# A nanobody against a helix-turn-helix regulator from Parachlamydiales

The binder covers a largely helical surface of a helix-turn-helix transcriptional regulator from Parachlamydiales, where aromatic and aliphatic side chains lie beside polar and charged ones.

Target sequence: MSVDRFIEECFGDLPRWAVTLQGLRNREGLTQKKLGEIIGVEQTNISKMEWGKRHIGKQLAMRIAKVFDIDYRLFL

Starting nanobody: QVQLQESGGGLVQPGGSLRLSCAASGRISNIIMMSWFRQAPGKEREFVAVAGWNDDDTFYADSVQGRFTVSRDDAKNTVYLQMNSLKPEDTAVYYCAILTLTLGLKLEVYWGQGTQVTVSA

The predicted pose of the binder on its target:
């Protein structure tokens, strides 16, 4: 099963960047509020990004990528 | 590489309960999501549940909502599926599946070997 099909089965049409953000936050055991405190974003914007309702801008993607030690392009 | 070991399957009467476990080993720091799927004979594999850190991040297939509970033990890198009020329709091979992020660049899916659950009248 491809990654795209796996995501579709679990989450419907949720974008990869939303699933990636949600998965990374959960891997580290962080609440949306705690992640927001770390990167300077309100919890509600984290929720919208994790559920595909708001895109992650490039500058924010770079800050998040530093927190998780990943390539920021995974959020674009 | 990540290795997955499922356990806890078996034969149970309708209305009974089983608890499945899936332990992850190897490069577990690459795991970003853990989930359960199942496959009944002659059917396609279907989603059952995905484990989140808390209830708001946890999701279930409609057919199991309210009867199954997924949980995780991060210290043991283990996800559990508590299956209550089991029905003959729940008979399937249950698979643990994980989404990994390798080298901070590549998403991949890994599957366990599966554990048989049989609910017989």
């Amino acid at each position: 099963m491809s990654v795209d099909r796996f995501i579709e089965e679990c989450f419907g049409d949720l974008p990869r960047w939303a699933v990636t953000l949600q998965g990374l936050r959960n891997r580290e055991g962080l609440t949306q509020k705690k992640l927001g405190e770390i990167i300077g974003v309100e919890q509600t914007n984290i929720s919208k990004m994790e559920w595909g309702k708001r895109h992650i801008g490039k500058q924010l993607a770079m800050r998040i990528a530093k927190v998780f030690d990943i390539d920021y392009r995974l959020f674009l | 590489q990540v290795q997955l070991q499922e356990s806890g399957g078996g034969l149970v009467q309708p209305g009974g309960s089983l608890r499945l476990s899936c332990a992850a080993s190897g490069r577990i720091s690459n795991i970003i999501m853990m989930s359960w799927f199942r496959q009944a004979p002659g059917k396609e594999r279907e989603f059952v549940a995905v484990a989140g850190w808390n209830d708001d991040d946890t999701f279930y297939a409609d057919s199991v909502q309210g009867r199954f509970t997924v949980s995780r033990d991060d210290a043991k890198n283990t996800v559990y599926l508590q299956m209550n009020s089991l029905k003959p329709e729940d008979t399937a091979v249950y698979y643990c599946a994980i989404l990994t992020l390798t080298l901070g660049l590549k998403l991949e899916v890994y599957w366990g070997q599966g554990t048989q659950v049989t609910v017989s009248a």

Numbering runs sequentially along each chain rather than following an antibody scheme. All structures and outcomes here are computed, and none has been checked by experiment.

## CDR2 and CDR3

Problem: Binder D56 has no steady target contact, while L105 rests on target D71. What does the double mutant D56E, L105P do?

Solution: Predicted affinity is essentially unchanged, so the starting design stays. E56 forms a salt bridge with target R25, and P105 touches target D71, R73 and L74. Lost packing at binder M33, V50 and F59 may offset these gains.

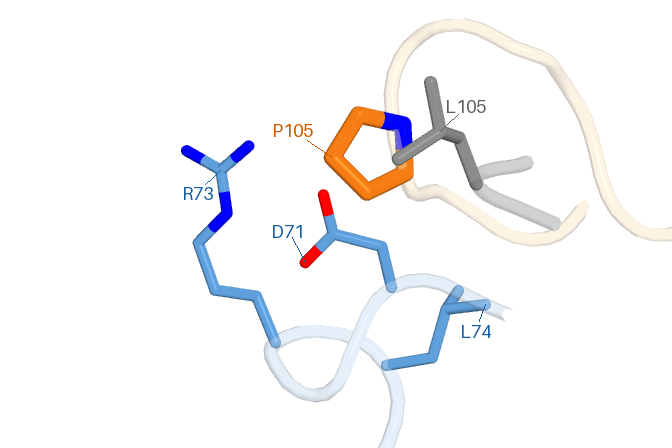
L105P beside target D71, R73 and L74, with the old side chain gray, the new one orange and target residues blue. These views use one predicted model apiece and draw its polar contacts as dashes; some don't hold up in repeat predictions, and the text doesn't count them.

Problem: Binder G52 only grazes target N26. What happens when G52A is paired with L105I, replacing the leucine on target D71?

Solution: The mutant is predicted to bind about as well, and neither swap is kept. A52 meets target F11, but I105 hardly reaches target D71 and L74, and binder S29 loses its hydrogen bond to target R27. The effects may cancel.

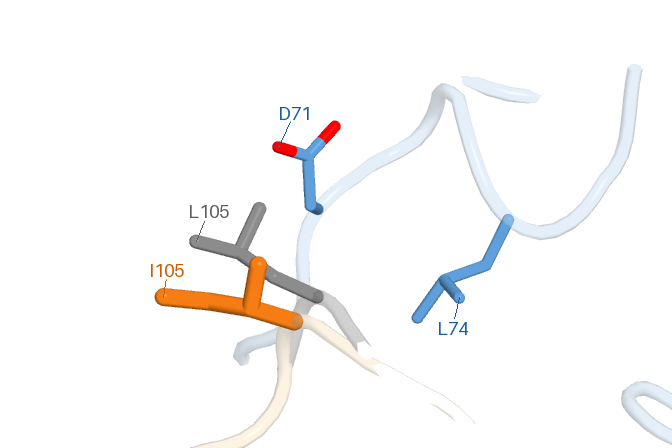
L105I with target D71 and L74.

Problem: Binder W53 lies against target N26 and G29, with a backbone hydrogen bond to N26, which binder N54 also brushes. How does W53V, N54D fare?

Solution: Predicted affinity increases, making this the best design so far. V53 keeps the tryptophan's contacts, so the large ring seems unnecessary, while D54 just skims target T31. Elsewhere, binder E44 gains a salt bridge with target R5, and binder L107 and W111 add packing. Neither swap can be credited alone.

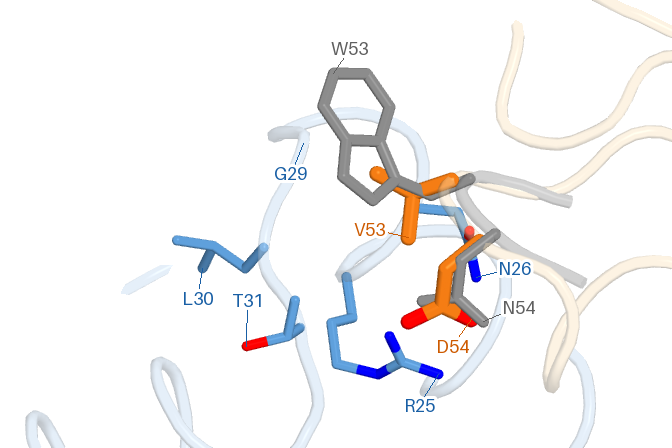
W53V and N54D near target R25, N26, G29 and T31.

## CDR1 and CDR2 on the helical face

Problem: Binder I32 sits against target G23 and L24. What follows from the aromatic swap I32F?

Solution: The mutant is predicted to bind better, and F32 is carried forward. The binder shifts, laying the ring across target V19, Q22, G23 and N26. Glycine has no side chain, so G23 probably leaves room for a broad, flat partner. A backbone hydrogen bond from binder I31 to target N26 appears, while those from binder S29 and V53 disappear.

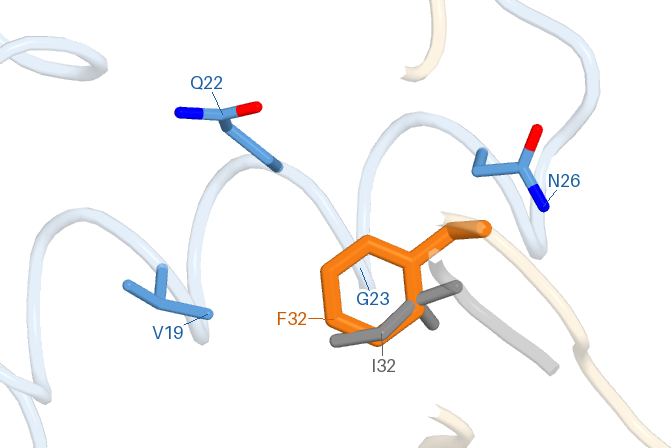
I32F with target V19, Q22, G23 and N26, the old binder laid onto the new pose.

Problem: In this pose, binder G52 makes no steady contact. What does G52A do alone?

Solution: Predicted affinity increases, and this becomes the best design so far. The added methyl meets target W51, plausibly filling a small gap, and binder N30 gains a hydrogen bond to the backbone of target R27. The earlier neutral result for G52A came with another pose and an accompanying swap.

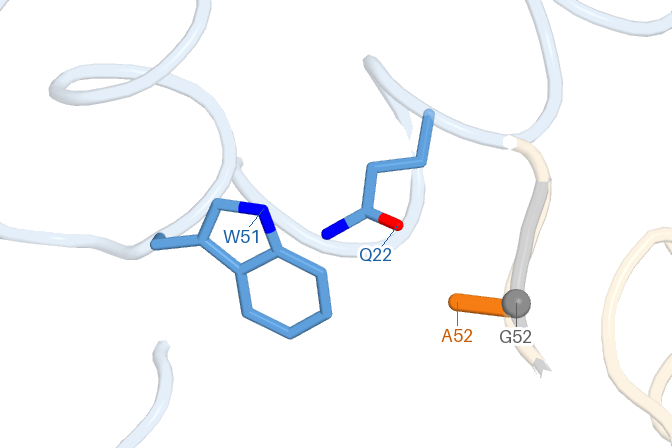
G52A beside target Q22 and W51.

Problem: Binder M33 leans on target F11. How does the mutant M33F compare?

Solution: It is predicted to bind worse and is set aside. F33 touches target F11, Q22 and G23, but the binder moves, and its N30 loses hydrogen bonds to target G23, N26 and R27. The rigid ring probably fits less easily than flexible methionine.

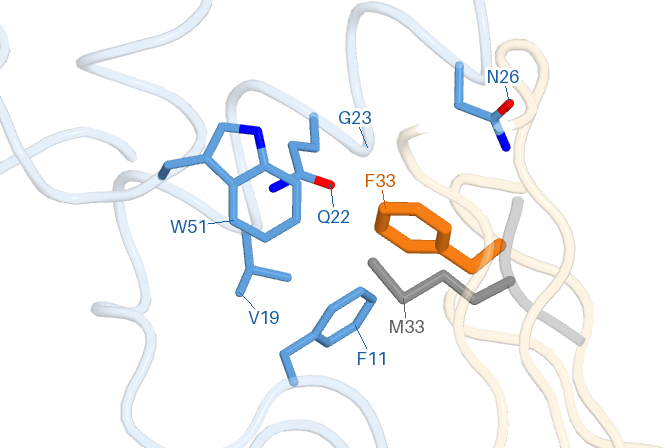
M33F among target F11, V19, Q22, G23, N26 and W51.

Problem: Binder F59 lies against target F11 and W51. What is the effect of F59L?

Solution: Predicted affinity decreases sharply, so F59 stays. Leucine reaches both partners, though binder N30 loses its hydrogen bond to the backbone of target G23. The contacts hardly explain so large a drop, but two target rings may prefer a broad aromatic neighbor.

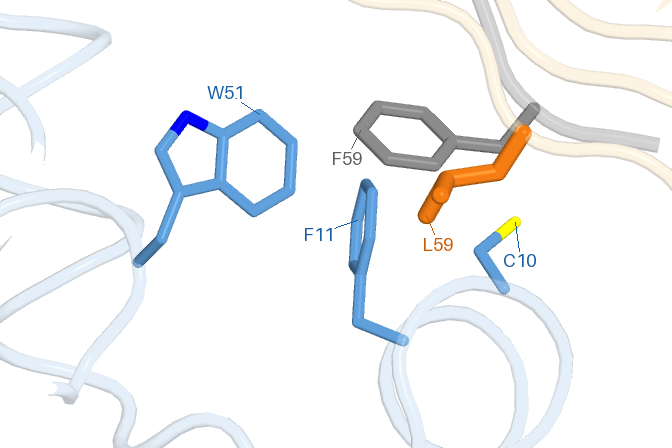
F59L with target C10, F11 and W51.

Problem: Binder S35 touches target F6, and M33 touches target F11. What comes of combining M33F and S35V?

Solution: This mutant is predicted to bind much worse and is dropped. F33 spreads to target Q22, G23 and N26, and V35 adds target C10, yet binder N30 and I31 lose hydrogen bonds. Since the loss exceeds that of M33F alone, valine probably adds a cost.

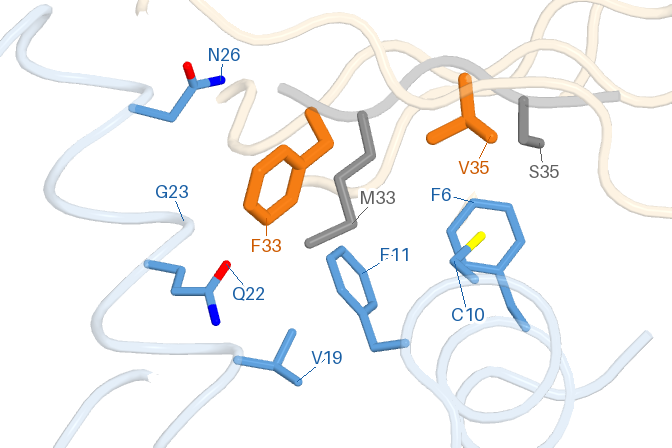
M33F and S35V near target F6, C10, F11, Q22, G23 and N26.

Problem: Binder T58 has no steady contact. What happens when T58A accompanies M33F, the swap facing target F11?

Solution: Predicted affinity decreases, and neither swap is retained. A58 also stays clear of the target. F33 adds target V19, Q22 and G23, but the pose shifts and binder N30 loses three hydrogen bonds. This resembles M33F alone, suggesting that T58A matters little.

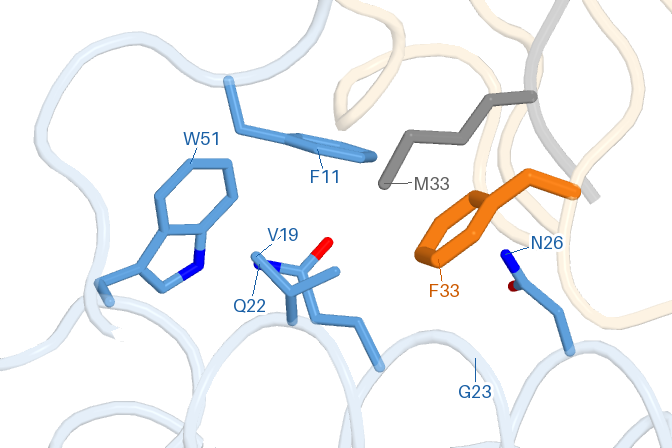
M33F with target F11, V19, Q22, G23, N26 and W51.

## CDR1 and CDR3

Problem: Binder L105 now rests on target I70, with M33 still on target F11. How does M33F, L105G perform?

Solution: A large decrease in predicted affinity rules the pair out. G105 only brushes target L74, F33 adds target Q22, G23 and N26, and binder N30 trades three hydrogen bonds for one. Glycine may deepen the M33F penalty by removing hydrophobic contact and loosening the loop, roles that proline and isoleucine could still partly fill.

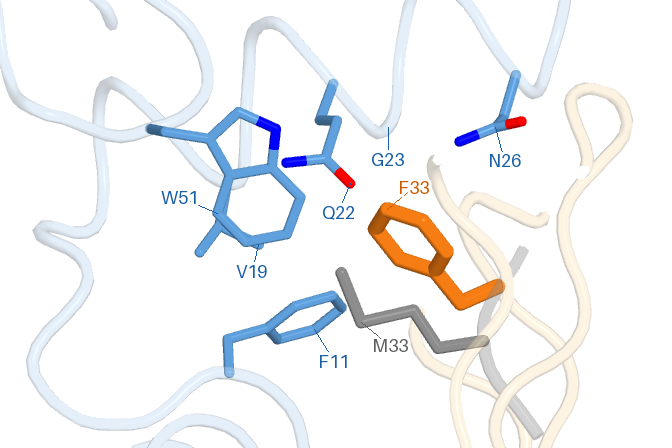
M33F against target F11, V19, Q22, G23, N26 and W51.

Problem: Binder G104 makes no steady contact. What if G104T joins M33F, which replaces the methionine on target F11?

Solution: The mutant is predicted to bind far worse, leaving the best design so far in place. F33 touches target F11 and Q22, and binder N30 again loses its hydrogen bonds. T104 finds no partner, so contacts do not explain the extra loss; the loop may need glycine's backbone freedom.

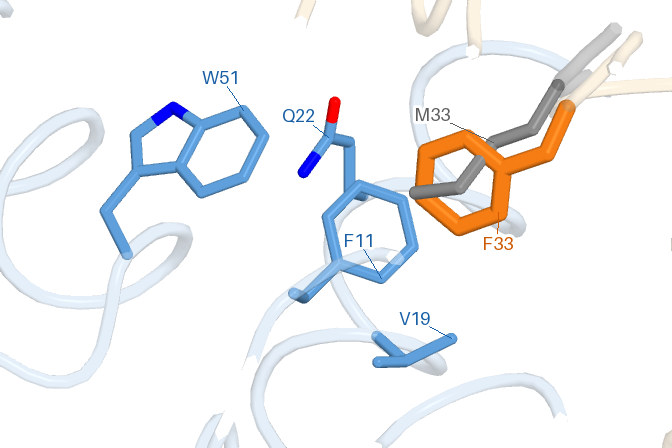
M33F near target F11, V19, Q22 and W51.

Problem: What does S35V do by itself, at the binder serine touching target F6?

Solution: Predicted affinity decreases steeply, so serine remains. V35 contacts target F6 and C10, but binder F37, F47 and V50 lose packing on target M1, E9 and C10, respectively. The bulkier side chain probably holds its neighbors away from the target.

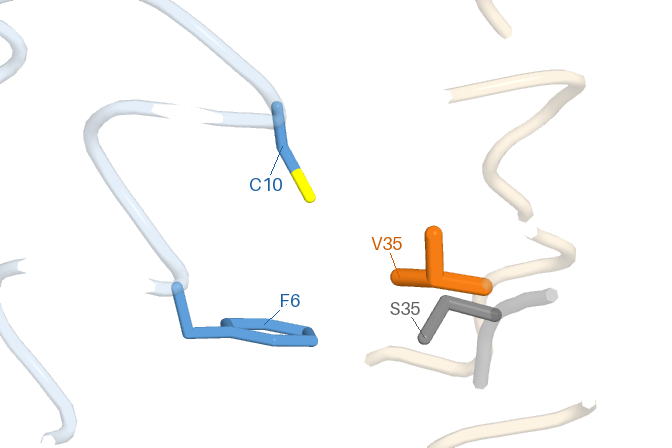
S35V beside target F6 and C10.

## Around the three loops

Problem: Binder D57 now lies against target W51. What does reversing its charge with D57R do?

Solution: The mutant is predicted to bind worse and is not kept. R57 still touches target W51 and adds a hydrogen bond to target S47, while binder L101 loses contact with target T20. The cause is unclear, though nearby target R25 could disfavor another positive charge.

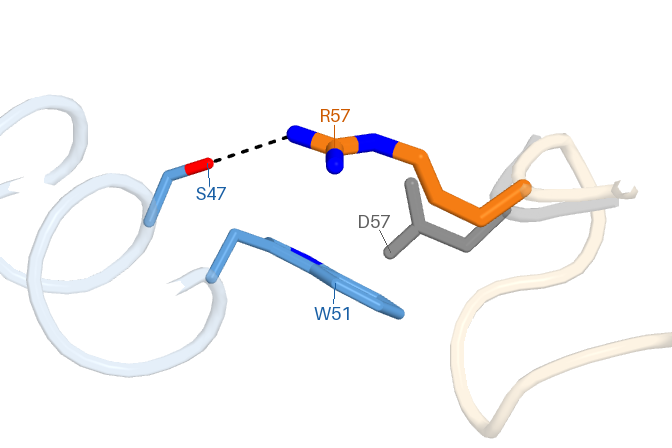
D57R with target S47 and W51.

Problem: Binder L101 nestles against target T20, G23 and L24. How does L101Y compare?

Solution: Predicted affinity decreases greatly, and leucine stays. Tyrosine touches the same three residues, so the contacts give no explanation. Its longer ring and polar hydroxyl may suit this spot poorly.

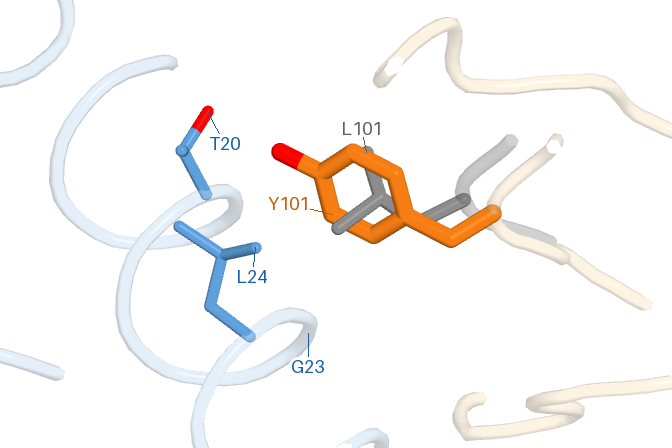
L101Y against target T20, G23 and L24.

Problem: Binder I28 has no steady contact with the target. What comes of I28T?

Solution: Predicted affinity holds about level, and the swap is not adopted. T28 makes no steady contact either, which probably explains the tolerance, although binder I31 loses its backbone hydrogen bond to target N26.

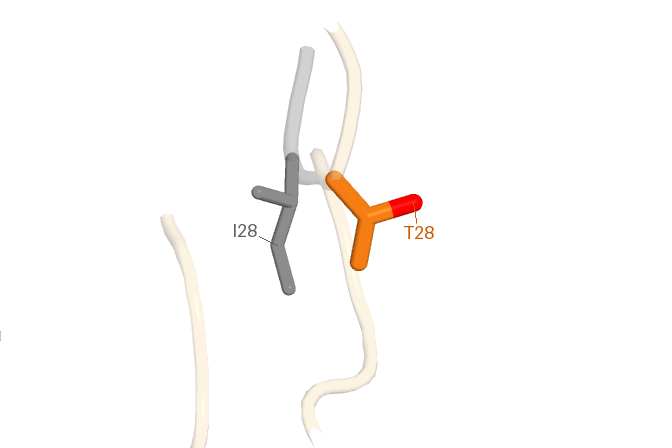
I28T, with no target residue close enough to be drawn.

Problem: Binder T102 also lacks a steady partner. What does T102N change?

Solution: The mutant is predicted to bind about the same, so T102 remains. Asparagine likewise stays off the target, where exchanging one polar side chain for another probably matters little.

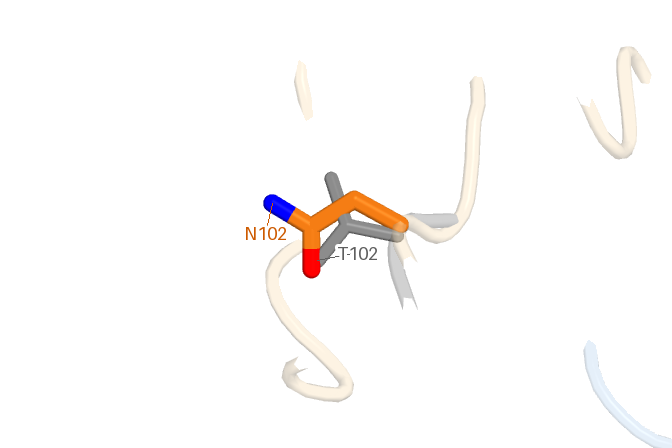
T102N, with no target residue near enough to be shown.

## The whole interface

The best design overall carries I32F, G52A, W53V and N54D, and is predicted to bind far better than the start, with a confidently modelled interface.

Final nanobody: QVQLQESGGGLVQPGGSLRLSCAASGRISNIFMMSWFRQAPGKEREFVAVAAVDDDDTFYADSVQGRFTVSRDDAKNTVYLQMNSLKPEDTAVYYCAILTLTLGLKLEVYWGQGTQVTVSA

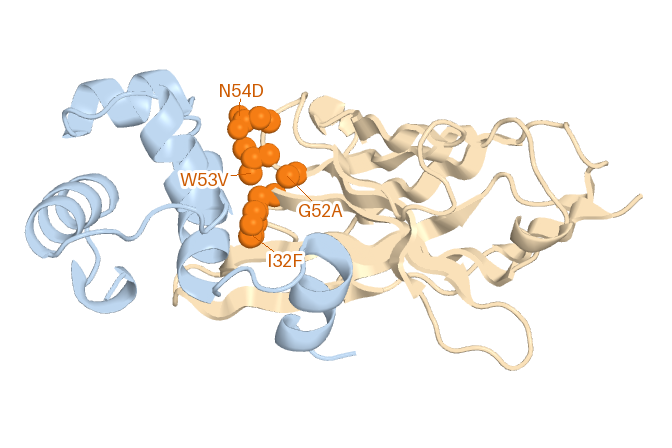
The final complex, with the target pale blue, the binder pale orange and side chains that differ from the start as orange spheres.

The predictions favor hydrophobic cover matched to the available space. Target V19, Q22, G23 and N26 take an aromatic ring at binder position 32, while T20, G23 and L24 prefer leucine to tyrosine at binder 101. Target F11 and W51 suit binder F59, with flexible M33 against F11 and small A52 against W51. Around target F6 and C10, small binder S35 appears to let F37, F47 and V50 sit close.

Polar contacts border this packing. In the final model, binder N30 hydrogen-bonds to target N26 and the backbones of G23 and R27, while binder E44 and D54 form salt bridges with target R5 and R25, although D54 also lies near the like charge of target E50.

The predictions argue against binder F33, V35, L59, Y101 and R57, and less directly against T104 and G105. They favor preserving the fit of neighboring residues, since several swaps that gain contacts of their own still lower predicted affinity.